# Mutating a minibinder against Streptococcus YopX

The target was the YopX protein from Streptococcus: MMLKIRVFAKELSKMFWPEDIVYIDYRDKTVTVRGCQHLDCDTCHDEYSWEKCEIMRFTDVLDNSEPRKEIFEGDVVKTTRFVGRADETGGYYEYDKELIGVVKKLEGTWVIDTGNDAVPLWSEIEENEVMGNIYENQEYLKNRGN

Starting minibinder: GPGEAEEVMRAMAEVLGKLKDPRAKRMLAGQREEILELFRQKQAGRASPKELSQRARQIAEDFLRDLRLRGVSRADLALVRQFMRHVIRVLAVN

Backbone model:
Amino acid sequence: MMLKIRVFAKELSKMFWPEDIVYIDYRDKTVTVRGCQHLDCDTCHDEYSWEKCEIMRFTDVLDNSEPRKEIFEGDVVKTTRFVGRADETGGYYEYDKELIGVVKKLEGTWVIDTGNDAVPLWSEIEENEVMGNIYENQEYLKNRGN
Amino acid sequence: GPGEAEEVMRAMAEVLGKLKDPRAKRMLAGQREEILELFRQKQAGRASPKELSQRARQIAEDFLRDLRLRGVSRADLALVRQFMRHVIRVLAVN
Repeated sequence: MMLKIRVFAKELSKMFWPEDIVYIDYRDKTVTVRGCQHLDCDTCHDEYSWEKCEIMRFTDVLDNSEPRKEIFEGDVVKTTRFVGRADETGGYYEYDKELIGVVKKLEGTWVIDTGNDAVPLWSEIEENEVMGNIYENQEYLKNRGN
Repeated sequence: GPGEAEEVMRAMAEVLGKLKDPRAKRMLAGQREEILELFRQKQAGRASPKELSQRARQIAEDFLRDLRLRGVSRADLALVRQFMRHVIRVLAVN
């Protein structure tokens, strides 16, 4: 089975989604995309070297939104988690806490990197929502030192 | 309190009515007694809400994984997930 990817072309600041990708050349290290999709032209192709683009893998995980969105490497995901807390009287309760993080692969596993922690992307019980990605939503790069 | 188990069982009946996969229906119905036991232990004070919610989380993770691996649809999984999250929340309240 072919892996599904999306490609961000740095020169254009434009994301090409899987349906726009025509060819990947591992020998020449290029990717070819539909160049004029908006002009109803099926023969216009643009080629980018891998160094001029960011190639992002589909994680094989869908989020919990309606309709469900495919979660890709570099996506910004809001994850809703149960968090336990002791109150000031020593009582205990749990509540939902929303964390925001970036999807990346760490030691062979897809994770959501929230800055303080890396939590597993896949959970049977926790819920995720794709909010955007670090390339099209540059506000998420604010504290990364570009 | 005593009404928590009744609320949860009513929610289970609603989910059972919405599930399309008969395997998911049978398997969720089969979880009823295990879930009720958690509420009995809460009412009896034999375990803390924290302990019970943690046990419910493990039950939910294992159960949802079993459903997914058997090929239960994503729509039915979402219904079961929402129900199990509700169980966890109810158990965690003092």

All structures and binding outcomes here were computed predictions, not measurements.

## Mutant 1

With R68→M + I88→S, the binder ended up with worse predicted binding. Its R68 (helix 3) had rested against target W122 and formed a salt bridge with target E124, while its I88 (helix 4) had covered target F82. The mutant could not be placed reliably, and losing either the charge or the hydrophobic bulk may have hurt.

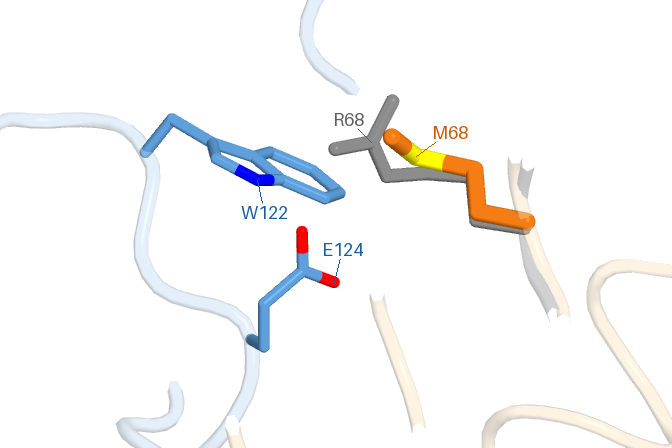
R68→M overlaid on the earlier pose near target W122 and E124, with the old side chain gray, the new one orange and target residues blue. Throughout, dashed lines are the polar contacts of just the one model drawn; the description keeps to bonds found in a majority of the models.

## Mutant 2

According to the prediction, R65→K + N94→H made the binder no better or worse at holding the target. Binder R65 had leaned on target E124, and the terminal N94 had only grazed target G91 and Y92. The new pose was uncertain, but a conservative swap and a peripheral one plausibly changed little. Neither was kept.

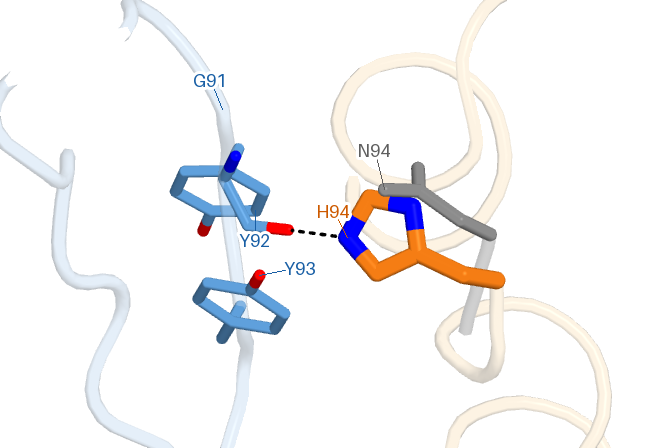
N94→H beside target G91, Y92 and Y93.

## Mutant 3

Carrying K50→V + A60→L + R81→D, the binder formed a weaker modelled interaction than the start. Its K50 had contacted target Y92, and its A60 had skimmed target I125. Binder R81 had hydrogen-bonded to the target's E124 backbone and lain against I125 and E127. Aspartate might be repelled by those glutamates, though three mutations and no dependable pose left the cause open.

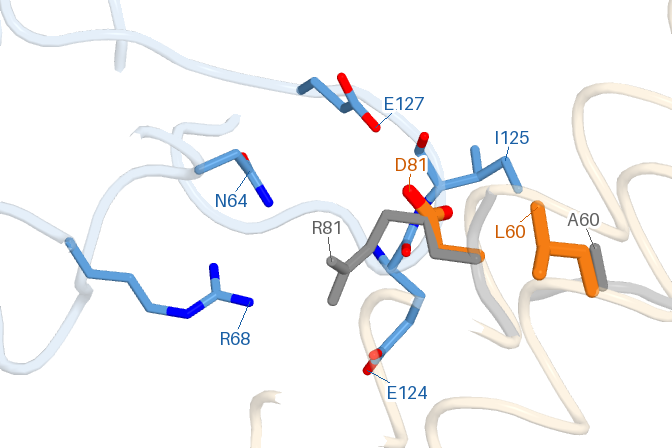
R81→D + A60→L overlaid on the earlier pose, with target N64, R68, E124, I125 and E127.

## Mutant 4

As for R68→K, predicted binding ended up worse, with no trustworthy pose. Lysine kept the positive charge, so charge alone seemed insufficient. Arginine's longer reach and flat guanidinium group probably helped it meet target W122 and E124 at once.

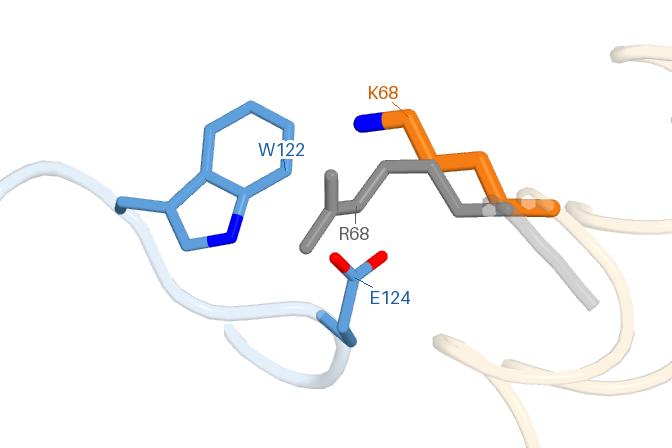
R68→K beside target W122 and E124.

## Mutant 5

The prediction had K50→E + Q58→E + E61→T leaving the binder's hold about the same. Binder K50 had touched target Y92, whereas binder Q58 had no consistent partner. Binder E61 had hydrogen-bonded to target S123 and the E124 backbone, and rested on E124 and I125. Those contacts did not explain the tolerance, and the new pose was unresolved. The start remained the best design so far.

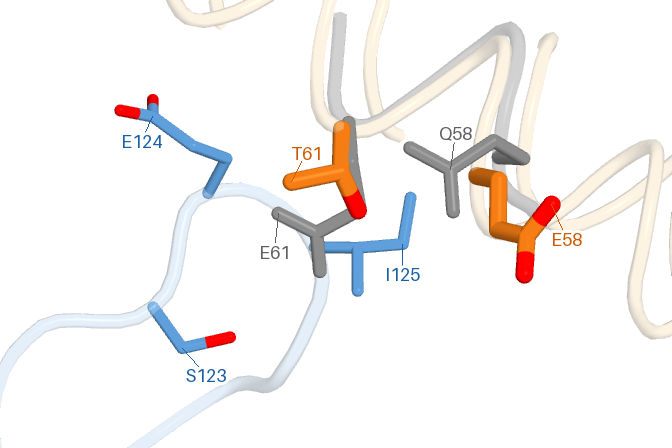
E61→T + Q58→E with target S123, E124 and I125.

## Mutant 6

With R57→E + A92→K, the computed interaction roughly matched that of the start. The binder shifted: position 57 traded its salt bridge with target E94 for packing against target W122 and I125, and position 92 left target E94 to sit near the like-charged target R81. Binder Q58 and E61 reached target W122 as binder R68 lost it. Gains may have offset losses, and the pair was not kept.

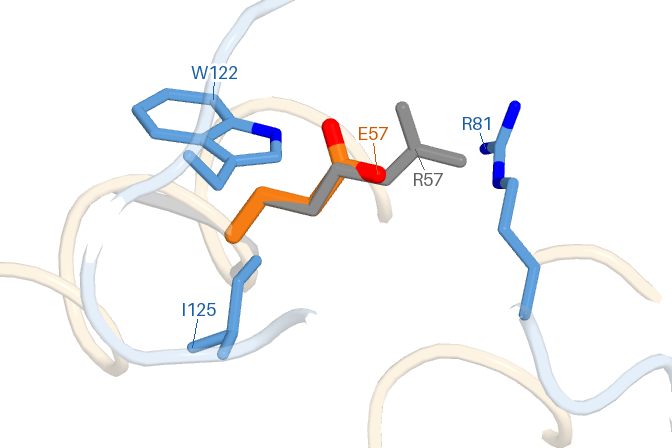
R57→E with target R81, W122 and I125, the old binder overlaid on the new pose.

## Mutant 7

After A92→H, the binder was expected to bind about as well as before. Alanine had touched target E94, whereas histidine packed against target Y92 and hydrogen-bonded to it. However, binder K50 lost that tyrosine, and binder R57 switched its salt bridge from target E94 to E126. It looked like an even trade, and alanine stayed.

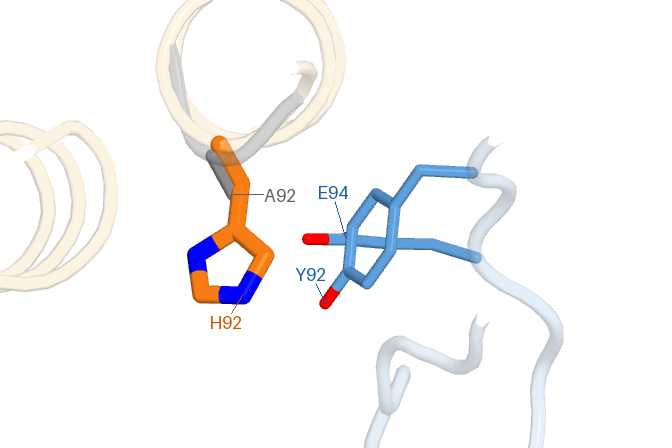
A92→H with target Y92 and E94, the old binder overlaid on the new pose.

## Mutant 8

In the prediction, K50→G + E61→L + R65→L made the binder worse at holding the target. The old side chains had contacted target Y92 and the S123–I125 loop. No reliable pose emerged, but glycine may have loosened helix 3, and two leucines may have suited the area around acidic target E124 poorly.

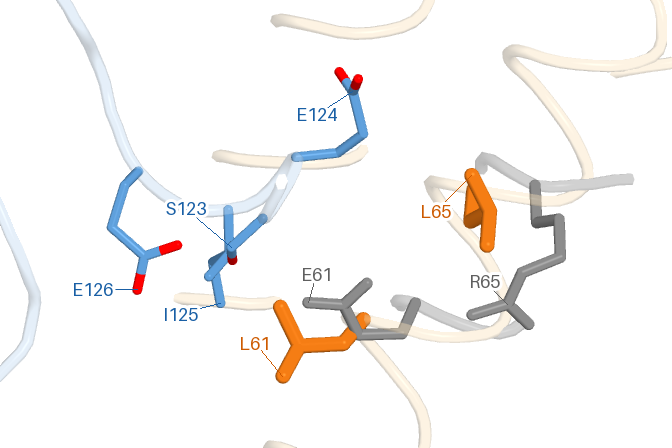
E61→L + R65→L with target S123, E124, I125 and E126.

## Mutant 9

Carrying R85→K, the binder formed a stronger predicted interaction than the start. On helix 4, lysine preserved arginine's packing against target F82 and I125 and its salt bridge to D96, but gave up the bridge to target E126 and a hydrogen bond to the I125 backbone. Binder R57 picked up target E126 and the F82 backbone, so the smaller side chain may have let its neighbours settle better. This became the best design so far.

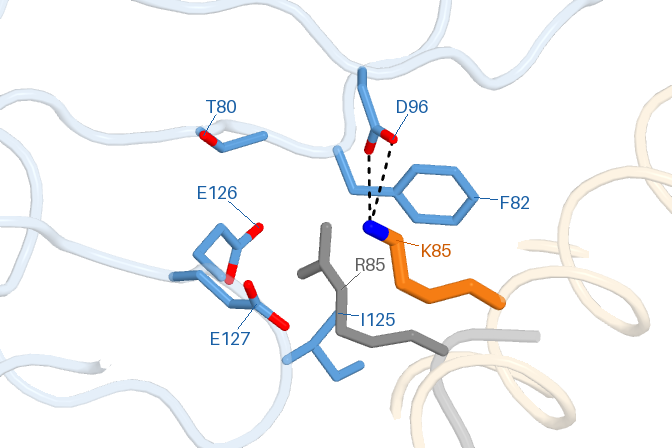
R85→K among target T80, F82, D96, I125, E126 and E127.

## Mutant 10

As for E61→K + R68→G, modelled binding ended up far worse. Binder E61 had rested on target I125 near E126, where a positive charge might have seemed welcome. Glycine, though, removed the side chain that held target W122 and E124. That loss was a plausible cause, but it was not isolated and the pose was uncertain.

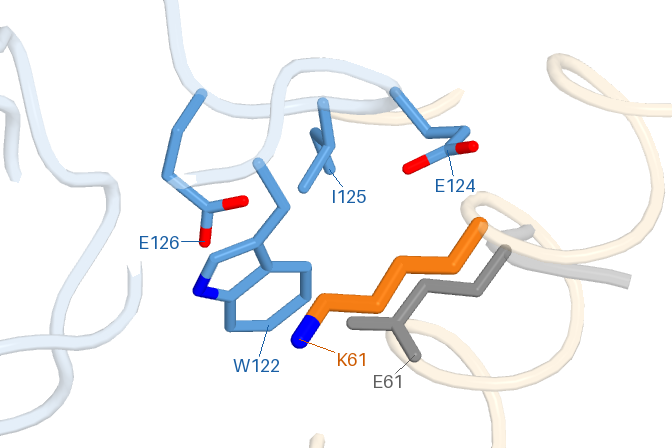
E61→K near target W122, E124, I125 and E126.

## Mutant 11

K50→F was predicted to make the binder's hold neither better nor worse. Phenylalanine lay against target Y92 as lysine had, suggesting that either a ring or an aliphatic stem could serve there. Polar contacts elsewhere came and went, and lysine stayed.

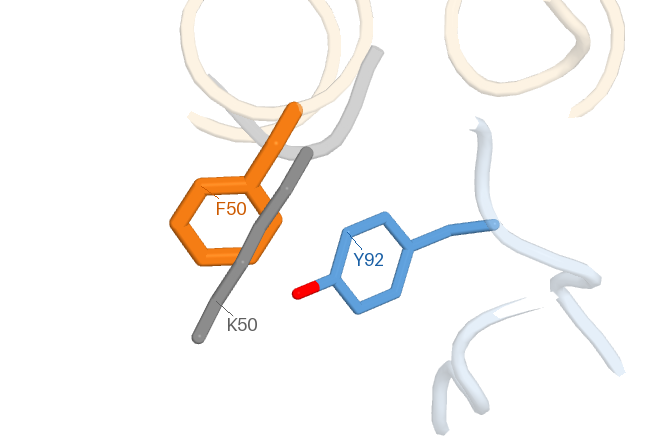
K50→F beside target Y92.

## Mutant 12

With R89→K, the computed interaction was weaker than that of the best design so far. Position 89 on helix 4 still touched target F82, and exchanged a hydrogen bond to the target's E94 backbone for a salt bridge with D96. Binder R57 lost its bond to the target's F82 backbone, and binder I88 lost target E94. The new contacts apparently did not compensate.

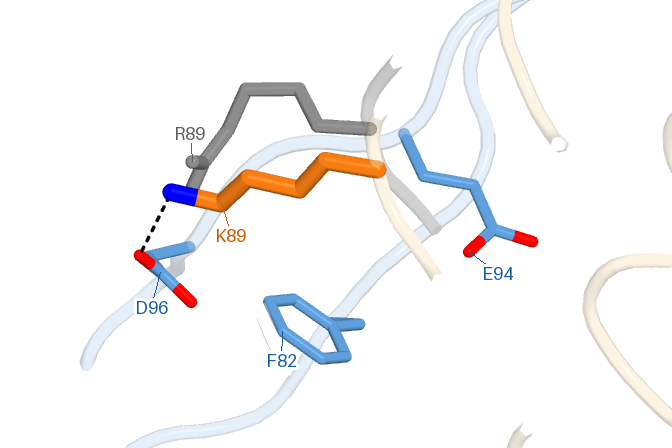
R89→K with target F82, E94 and D96.

## Mutant 13

After D76→E + K85→L + V93→R, predicted binding ended up worse. Binder D76 had no regular contact and binder V93 only brushed target Y92, whereas K85 had paired with target D96. Losing that salt bridge was the likeliest explanation, though no firm pose supported it.

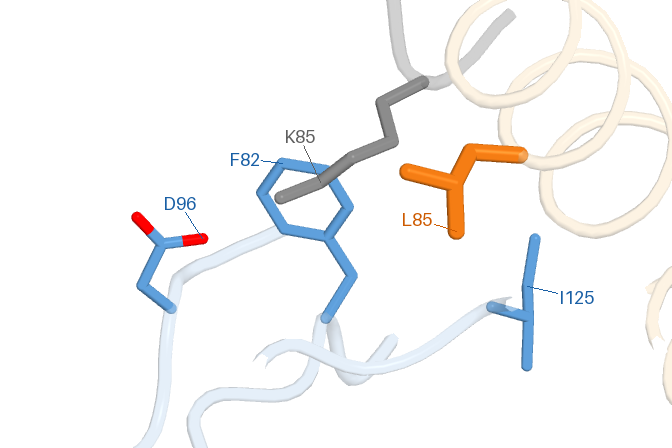
K85→L with target F82, D96 and I125.

## Mutant 14

According to the prediction, K85→V made the binder far worse at holding the target. Its placement was unclear, but short, uncharged valine could not form the salt bridge to target D96 and probably reached F82 and I125 less well.

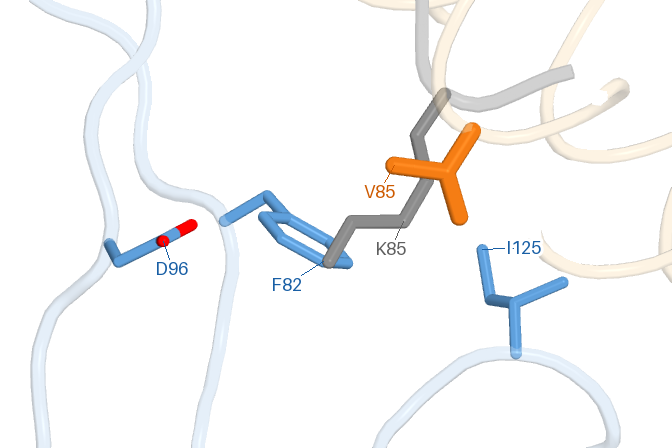
K85→V with target F82, D96 and I125.

## Mutant 15

Carrying R74→T + A78→K, the binder formed a stronger modelled interaction than the best design so far. Its R74 (helix 4) had bonded to the target's S65 backbone and E66, but also pressed against the positive target R68. Threonine hydrogen-bonded to target E66 without that repulsion, while binder K78 just reached target E127, where alanine had no stable contact. Either mutation could have helped, and both were carried forward with K85.

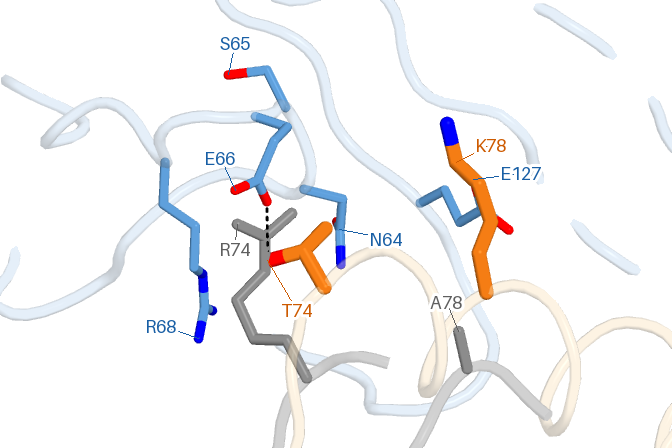
R74→T + A78→K with target N64, S65, E66, R68 and E127.

## Mutant 16

As for K85→L alone, expected binding ended up far worse, and no convincing pose was found. Leucine is larger than valine and more comfortable in a helix, yet it also fared badly. Hydrophobic contact with target F82 and I125 apparently could not replace the charge pairing with D96.

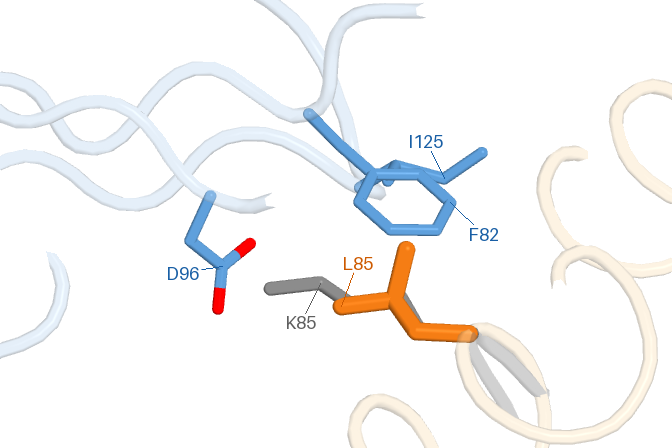
K85→L overlaid on the earlier pose, with target F82, D96 and I125.

## Mutant 17

The prediction had R57→D + R68→M making the binder's hold far worse. Binder R57 had engaged target F82, I125 and E94, and binder R68 had held target W122 and E124. The new geometry was uncertain, but neither replacement could keep its salt bridge, and aspartate probably faced repulsion from target E94.

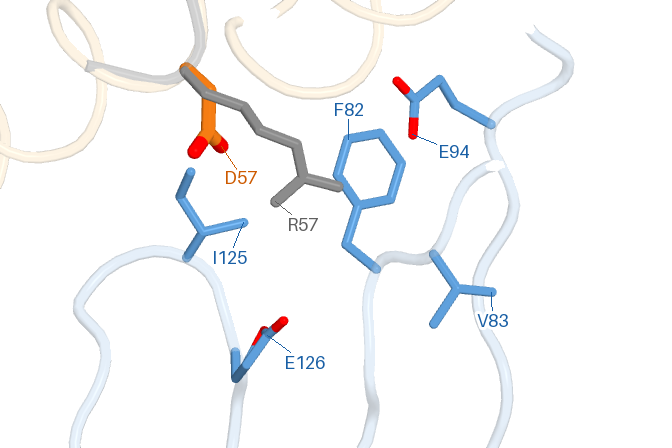
R57→D overlaid on the earlier pose, with target F82, V83, E94, I125 and E126.

## Mutant 18

With K50→F + E61→Y + T74→H, the predicted interaction was stronger than that of the best design so far. Binder F50 stayed against target Y92 without lysine's hydrogen bond. Binder Y61 gave up glutamate's hydrogen bonds but still covered target E124 and I125, and binder H74 exchanged a bond to target E66 for packing against target R68. Binder R89 also gained a salt bridge to target D96. Removing a negative charge beside the acidic loop may have helped, but only K50→F had been tried alone, with little effect on an earlier design. All three were kept.

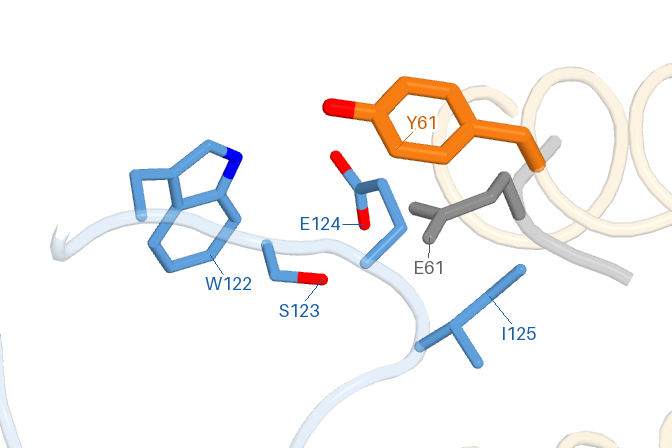
E61→Y with target W122, S123, E124 and I125.

## What the predictions favored

Mutant 18 was the best overall, with far better predicted binding than the start. It carried K50→F + E61→Y + R74→H + A78→K + R85→K.

Final sequence: GPGEAEEVMRAMAEVLGKLKDPRAKRMLAGQREEILELFRQKQAGRASPFELSQRARQIAYDFLRDLRLRGVSHADLKLVRQFMKHVIRVLAVN

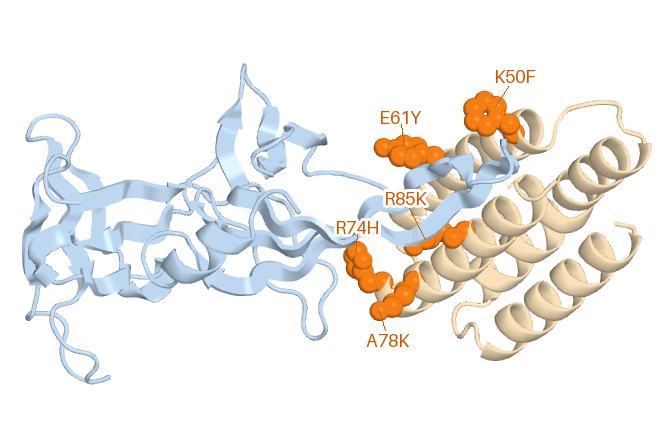
The final complex, with the target pale blue, the binder pale orange and side chains that differ from the start as orange spheres.

The predictions favored long, positive side chains on helices 3 and 4 that lay against a target aromatic ring while pairing with a nearby acid. Binder R57 met target F82 and E94, binder R68 met target W122 and E124, and binder K85 and R89 met target F82 and D96. The two basic residues were not interchangeable: arginine did better at 68 and 89, and lysine at 85.

Around that core, the best binder kept R81 against target I125 and E127, and hydrophobic I88 against target F82. It also placed tyrosine at 61 by the acidic loop and histidine at 74 by target R68, though these were supported only in combination. Binder positions 50 and 92 appeared more forgiving. The predictions argued most clearly against an uncharged aliphatic residue at 85 or replacing arginine at 68 and, less certainly, against aspartate at 57 or 81.